# A minibinder against a PTS sugar transporter subunit IIA

A histidine on a β-strand stood apart in this binding site, which was otherwise built from helices and loops bearing both basic and nonpolar side chains. It belonged to subunit IIA of a PTS sugar transporter from a Myxococcales bacterium, the target of a 72-residue minibinder. Every structure and binding effect described here was predicted by computation, not measured.

The target sequence, possibly a single domain of the protein, was: MLVELLSAERVLLGIEPADKHALLSAVADVFATDDPTLSARAVLQVLEDRERLASTGAGSGVAIPHGRLGALSEMRAVLAIIPRGVEFDAIDGDPVTLVVAILGPLNQPSAHLKALARVSRAVRDEGVRAALLASESVAAVMSTLSANAGRF

The starting binder was: SLNRPLTQREVAEIHRRHPALINEFFRREYGPEIGSAVREAMREEAAFILVFYDVVSTVEQARRFWDAVGSQ

Computed backbone of the complex, before any changes:
Amino acid sequence: MLVELLSAERVLLGIEPADKHALLSAVADVFATDDPTLSARAVLQVLEDRERLASTGAGSGVAIPHGRLGALSEMRAVLAIIPRGVEFDAIDGDPVTLVVAILGPLNQPSAHLKALARVSRAVRDEGVRAALLASESVAAVMSTLSANAGRF
Amino acid sequence: SLNRPLTQREVAEIHRRHPALINEFFRREYGPEIGSAVREAMREEAAFILVFYDVVSTVEQARRFWDAVGSQ
Repeated sequence: MLVELLSAERVLLGIEPADKHALLSAVADVFATDDPTLSARAVLQVLEDRERLASTGAGSGVAIPHGRLGALSEMRAVLAIIPRGVEFDAIDGDPVTLVVAILGPLNQPSAHLKALARVSRAVRDEGVRAALLASESVAAVMSTLSANAGRF
Repeated sequence: SLNRPLTQREVAEIHRRHPALINEFFRREYGPEIGSAVREAMREEAAFILVFYDVVSTVEQARRFWDAVGSQ
């Protein structure tokens, strides 16, 4: 479940990146600060490589940047809330206000796909999305995700 | 070019026209438990587009996808 992929240090409330690249850079920096064995440059490259195929802006203000790295032994996520939105070339053309970035190990492609599918469905749920966007603390974010963990 | 990325419209068309084949492909490739979870989550077009690009992102990969499913 998404809540199991997060920690308090990997939740960013109220960031205002100037553009898509700045957003992905901020996310990559969090992954690398949280786990010093990760290179922020390598994380950013992986996320950008996936974006080049097609935007991970899935509509309704949600993006799920993602990728896989050999340095990881388990899946991890960063959740970011962007109150003013950022242009992300999303499928519906709207700015993105909620980002859930997911990194996984190279050797677990099935678990990676399962997590992507479930996370996408959970954060695109209107009620869950609204509750996350309204959160005033990391604890509120984690509580919302925990309360909804079995639904997707 | 066969190596060109699929467009989002092409991916959406795969989703709309071939749901049973997609379900069978993921069930075969990832097993019944994982395939069922992925299938359920991909009922929505946006989620399908997001996930499918990790498996099939080019015209050539799309051909291999259809060949694998059709060879049952």

In the starting model, the binder's third helix lay along a helical stretch of the target from Ser110 to Arg121. Its fourth helix shared that surface and reached across to the target's Arg50 and His66. Each design made one substitution in the parent sequence, meaning the best binder found up to that point.

Design 1. For the Glu44Lys variant, predicted affinity fell relative to the parent sequence. Glu44, in the loop between the binder's third and fourth helices, had formed a salt bridge with the target's Arg124. The variant could not be placed on the target with confidence. Reversing the charge probably replaced an attraction with a repulsion.

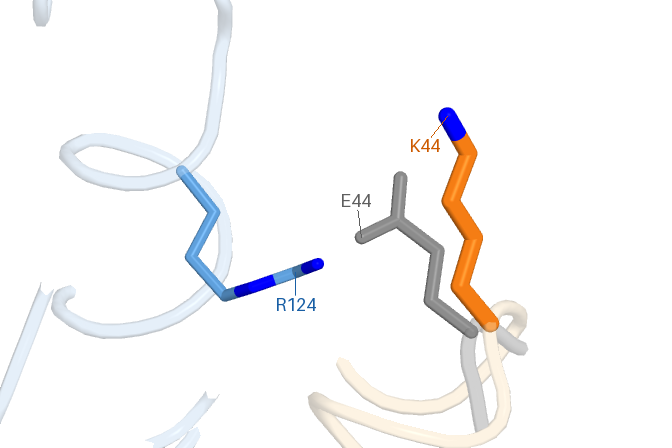
Glu44Lys is overlaid on the parent's pose near the target's Arg124, with the old side chain gray, the new one orange and target residues blue. Throughout, dashed lines are the polar contacts of just the one model drawn; the text follows the consensus of the predictions, so the two can differ.

Design 2. In terms of modelled binding, Val38Ala was a step backward from the parent sequence. Val38, on the binder's third helix, had rested against the target's Leu113, and with alanine no reliable arrangement emerged. A lone methyl group was presumably too short to preserve this hydrophobic contact.

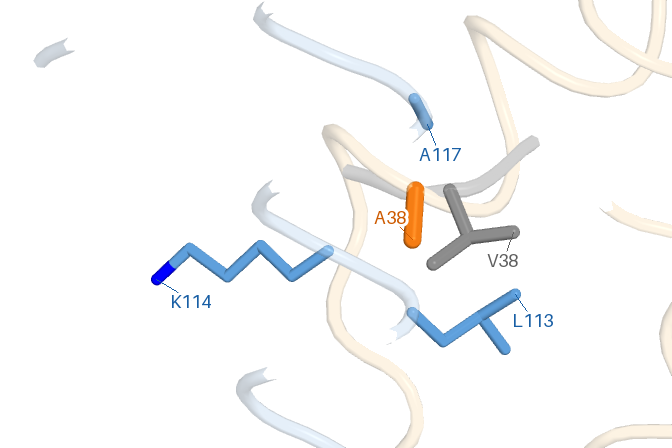
Val38Ala is shown with the target's Leu113, Lys114 and Ala117.

Design 3. The Glu44Gln variant was predicted to lose affinity, and its position on the target was uncertain. Glutamine has nearly the shape of glutamate and can form hydrogen bonds, but it cannot make a salt bridge to the target's Arg124. This suggested that the negative charge itself mattered in the binder's loop.

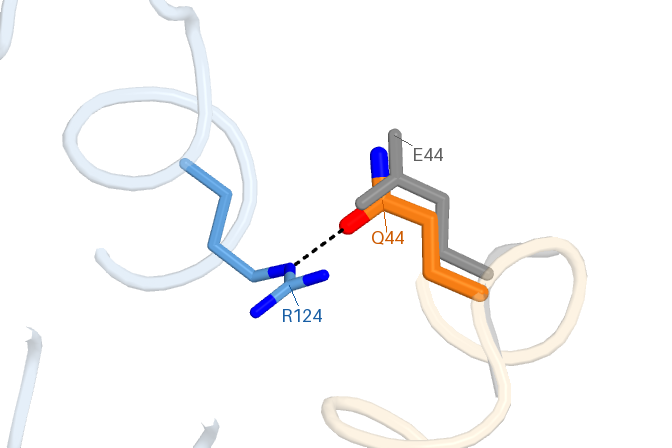
Glu44Gln is shown with the target's Arg124.

Design 4. With Glu40Gln, computed affinity stayed about level with that of the parent sequence, which was retained. Glu40, on the binder's third helix, had lain against the target's Arg121 and formed a salt bridge with it, whereas glutamine only grazed that residue. The pair apparently contributed little in this pose, as often happens when water competes for both charges.

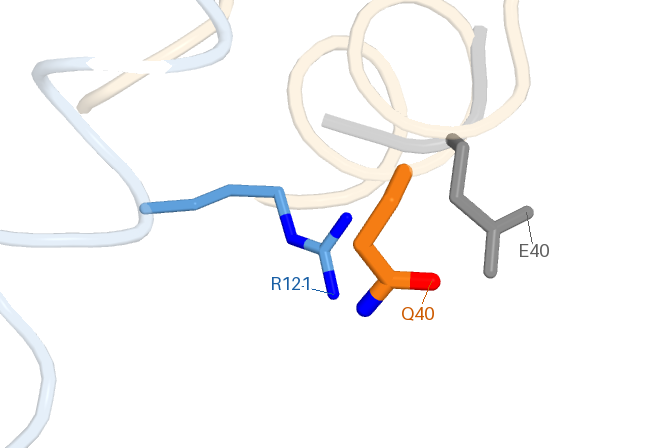
Glu40Gln is shown with the target's Arg121.

Design 5. Val51Arg was a large step backward in predicted binding. Val51, on the binder's fourth helix, had fitted against the target's Leu116 and Ala117; the variant had no dependable pose. A long, charged side chain was probably hard to accommodate on this nonpolar patch, which offered nothing to offset the loss of its hydration.

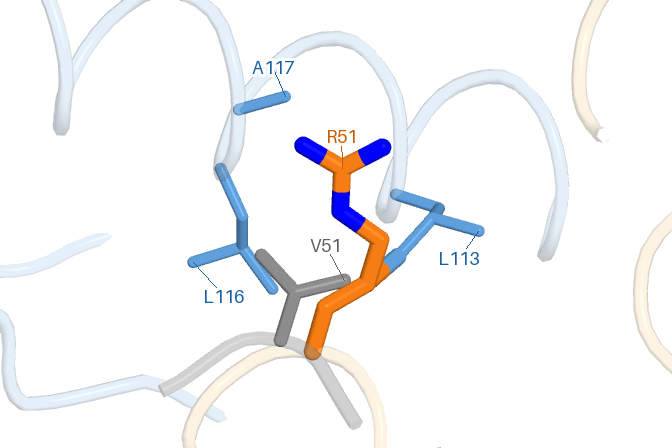
Val51Arg is shown with the target's Leu113, Leu116 and Ala117.

Design 6. The Ala46Leu variant lost affinity in the calculation. Ala46, early in the binder's fourth helix, had touched the target's Arg124, and with leucine the complex could not be modelled confidently. The partners may have approached too closely here to admit a larger side chain.

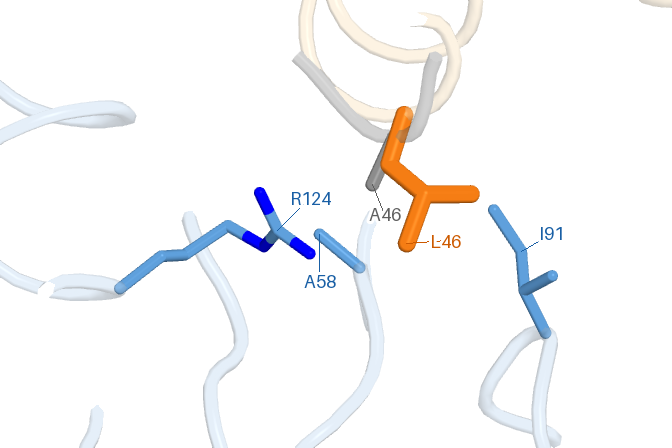
Ala46Leu is shown with the target's Ala58, Ile91 and Arg124.

Design 7. For the Glu44Arg variant, predicted affinity fell sharply. The substitution put an arginine where the binder's loop had paired with the target's Arg124, and no trustworthy pose resulted. Lysine, glutamine and arginine had now all fared worse than glutamate, consistent with a need for negative charge. The contacts did not reveal why arginine cost more than lysine.

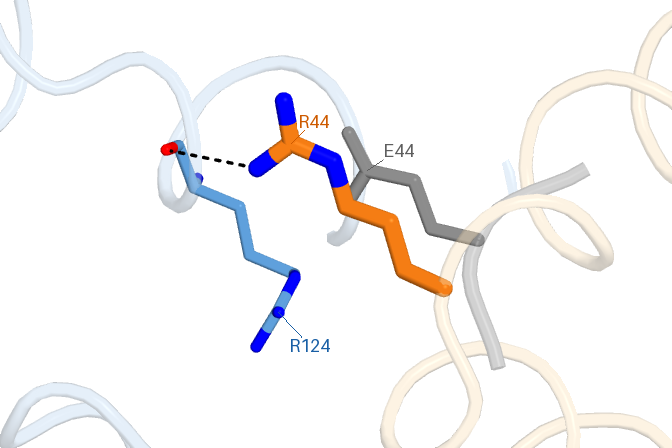
Glu44Arg is shown with the target's Arg124.

Design 8. In terms of computed binding, Ala41Glu was a major setback. Ala41, on the binder's third helix, had faced the target's Ala117, and the variant's placement was left unresolved. Although the target carried arginines nearby, the immediate partner was a methyl group, and burying a carboxylate against it was probably costly.

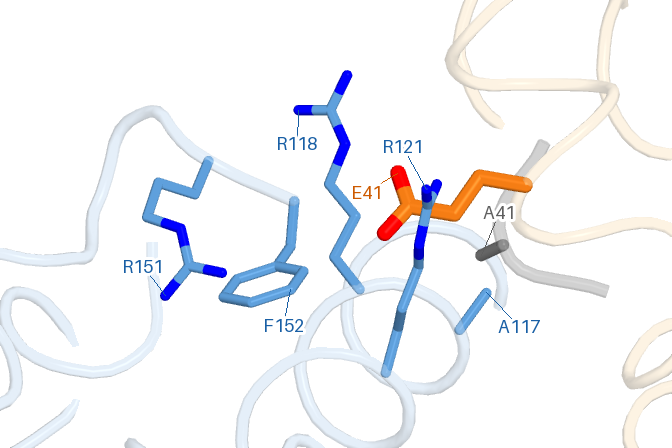
Ala41Glu is overlaid on the parent's pose with the target's Ala117, Arg118 and Arg121.

Design 9. The Asp54Arg variant was expected to lose affinity. Asp54, on the binder's fourth helix, had made a salt bridge with the target's Arg50 and a hydrogen bond with its His66. Arginine yielded no convincing complex, plausibly because it brought bulk and positive charge to a spot suited to a short acid.

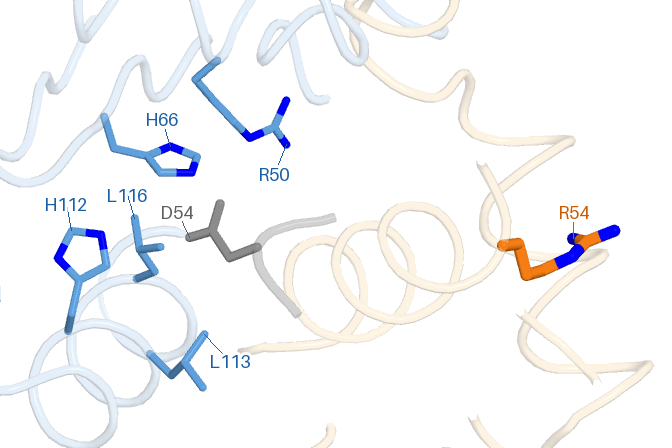
Asp54Arg is overlaid on the parent's pose with the target's Arg50, His66 and neighbouring residues.

Design 10. With Asp54Lys, modelled affinity fell far below that of the parent sequence, and the binding geometry was again uncertain. Lysine could neither pair with the target's Arg50 nor accept a hydrogen bond from its His66. The losses with both basic residues pointed to a charge mismatch rather than a peculiarity of either side chain.

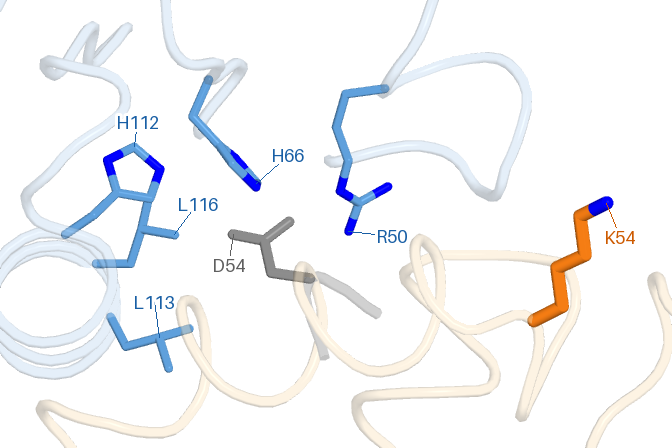
Asp54Lys is overlaid on the parent's pose with the target's Arg50, His66 and neighbouring residues.

Design 11. Ala41Ile was an improvement in predicted binding and was carried forward in the parent sequence. Alanine had met only the target's Ala117, while isoleucine also reached Leu113. Added hydrophobic contact was a likely cause, and the contrast with glutamate suggested that polarity mattered more than bulk here. The pose also shifted. The binder's Tyr30 moved from the target's Ser110 to Pro109, its Ser36 gained a hydrogen bond to Lys114, and its Ala37 met Ser110. Its Glu44 lost the salt bridge to Arg124, so that particular pairing appeared dispensable in the new pose.

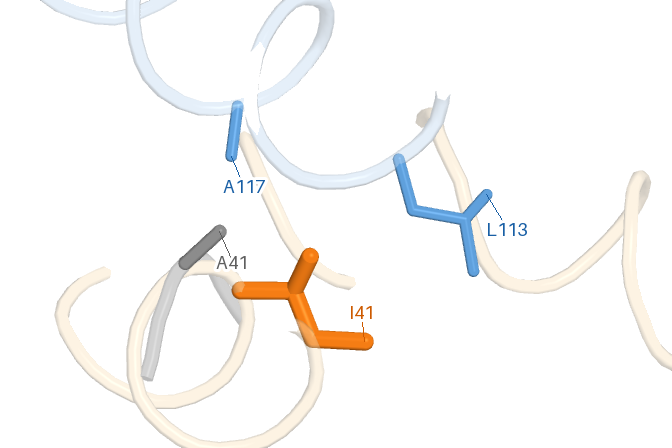
Ala41Ile is shown with the target's Leu113 and Ala117, the old binder overlaid on the new pose.

Design 12. The Glu40Asp variant was predicted to lose affinity relative to the new parent sequence. In the shifted pose, the binder's Glu40 had lain against the target's Lys114 and Arg118 and held Arg121 through a salt bridge and a backbone hydrogen bond. Aspartate kept only the salt bridge. Elsewhere, the binder's Glu44 left Arg121 and paired again with Arg124, while its Ser36 and Ala37 lost their contacts with Lys114 and Ser110. Since the longer glutamine had been tolerated, albeit in the earlier parent, reach may have mattered more than charge.

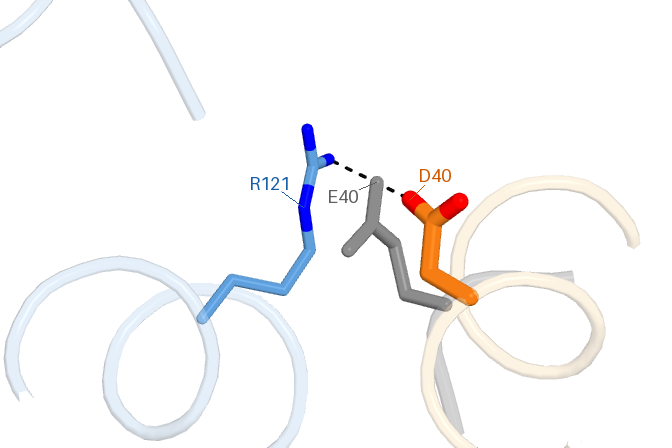
Glu40Asp is shown with the target's Arg121, the old binder overlaid on the new pose.

Design 13. For the Arg43Leu variant, computed affinity dropped steeply. Arg43, on the binder's third helix, had lain against the target's Arg121 despite their like charges, and leucine found no consistent partner. The binder's Ala37, Ala47 and Leu50 also parted from the target's Ser110, Ala117 and Leu116, respectively, while its Ile49 met Ile91. Relief of an apparent repulsion thus coincided with looser packing, for reasons the contacts did not explain.

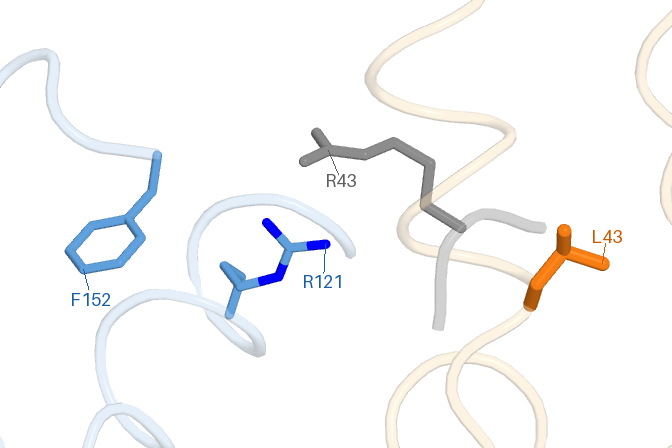
Arg43Leu is shown with the target's Arg121 and Phe152.

Design 14. In terms of predicted binding, Phe26Arg was a long step backward. Phe26, on the binder's second helix, had leaned on the target's Leu113 in the parent, and the variant could not be docked reliably. Arginine was probably a poor partner for leucine, and losing the aromatic ring may also have disturbed the binder's own core.

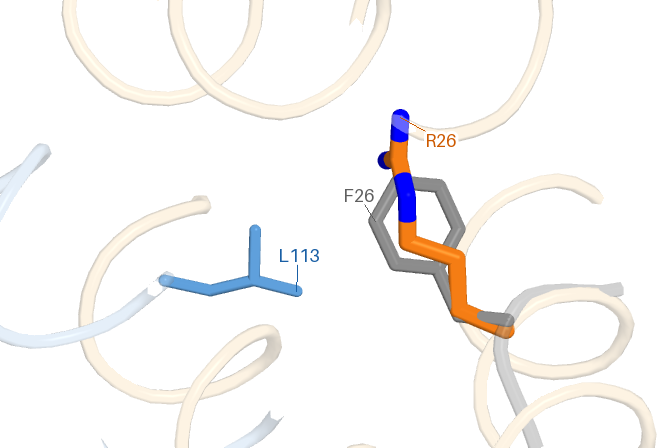
Phe26Arg is overlaid on the parent's pose with the target's Leu113.

Design 15. The Asp54Lys variant, now made in the parent containing Ile41, again lost much of its predicted affinity and had no well-supported pose. In this parent, the binder's Asp54 had formed a hydrogen bond with the target's His66 but no salt bridge with Arg50. The penalty therefore seemed to go beyond a broken ion pair, perhaps reflecting the lost acceptor and a positive charge introduced near Arg50.

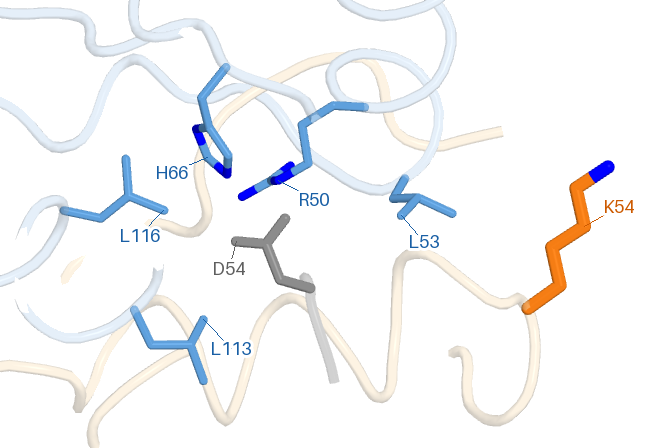
Asp54Lys is overlaid on the parent's pose with the target's Arg50, Leu53 and His66.

Design 16. With Ser57Pro, predicted affinity rose greatly, and the substitution was kept. Ser57, in the loop after the binder's fourth helix, had rested on the target's Leu53, which proline scarcely brushed. The binder's Glu33 gained contact with Ser110 and its Asp54 settled against His66, while the contacts that Tyr30, Ser36 and Ala37 had gained in design 11 disappeared. These changes did not readily account for the gain. Proline restricts the backbone and may have steadied the loop and the adjoining helix.

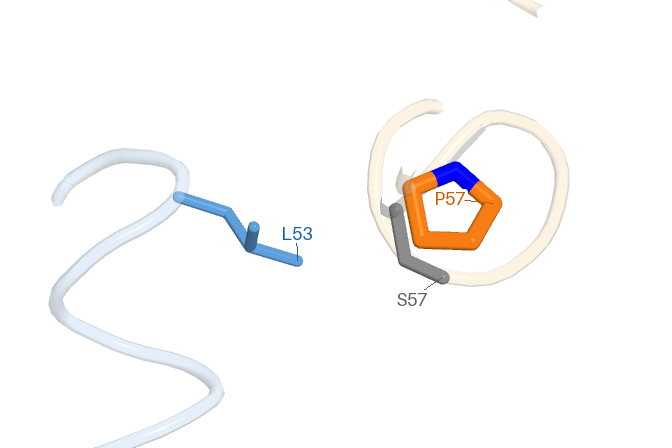
Ser57Pro is shown with the target's Leu53.

The best design overall combined Ala41Ile and Ser57Pro. Its interface was modelled with confidence, and its predicted binding was far better than that of the starting binder.

Its sequence was: SLNRPLTQREVAEIHRRHPALINEFFRREYGPEIGSAVREIMREEAAFILVFYDVVPTVEQARRFWDAVGSQ

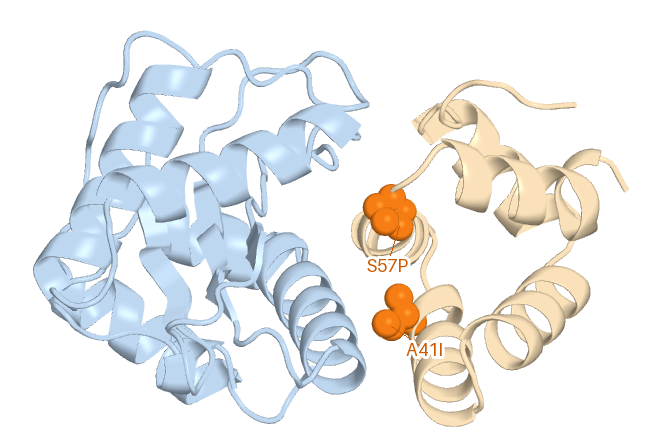
The final complex is shown with the target pale blue, the binder pale orange and the substituted side chains, Ile41 and Pro57, as orange spheres.

The predictions favored a binder that covered the target's Leu113, Leu116 and Ala117 with nonpolar side chains. Ile41 and Val51 did so in the final model, joined by Ala47, Leu50 and Val55. The binder's Leu50 and Tyr53 extended the interface toward the target's Arg50, and its Gln8 met Ala54 and Ile91, although none of these three was varied. Val38 and Phe26 were also worth keeping, though neither was among the final contacts.

Around this patch, the predictions favored acids facing the target's basic residues: Asp54 against Arg50 and His66, and Glu44 within reach of Arg121 or Arg124, with Arg121 its final partner. They also favored a small residue at binder position 46, the length of glutamate or glutamine at 40, arginine over leucine at 43, and proline at 57. The changes to avoid in the binder were charged side chains at 26, 41 or 51, positive charge at 44 or 54, loss of the charge at 44, shortening at 38 or 40, and added bulk at 46.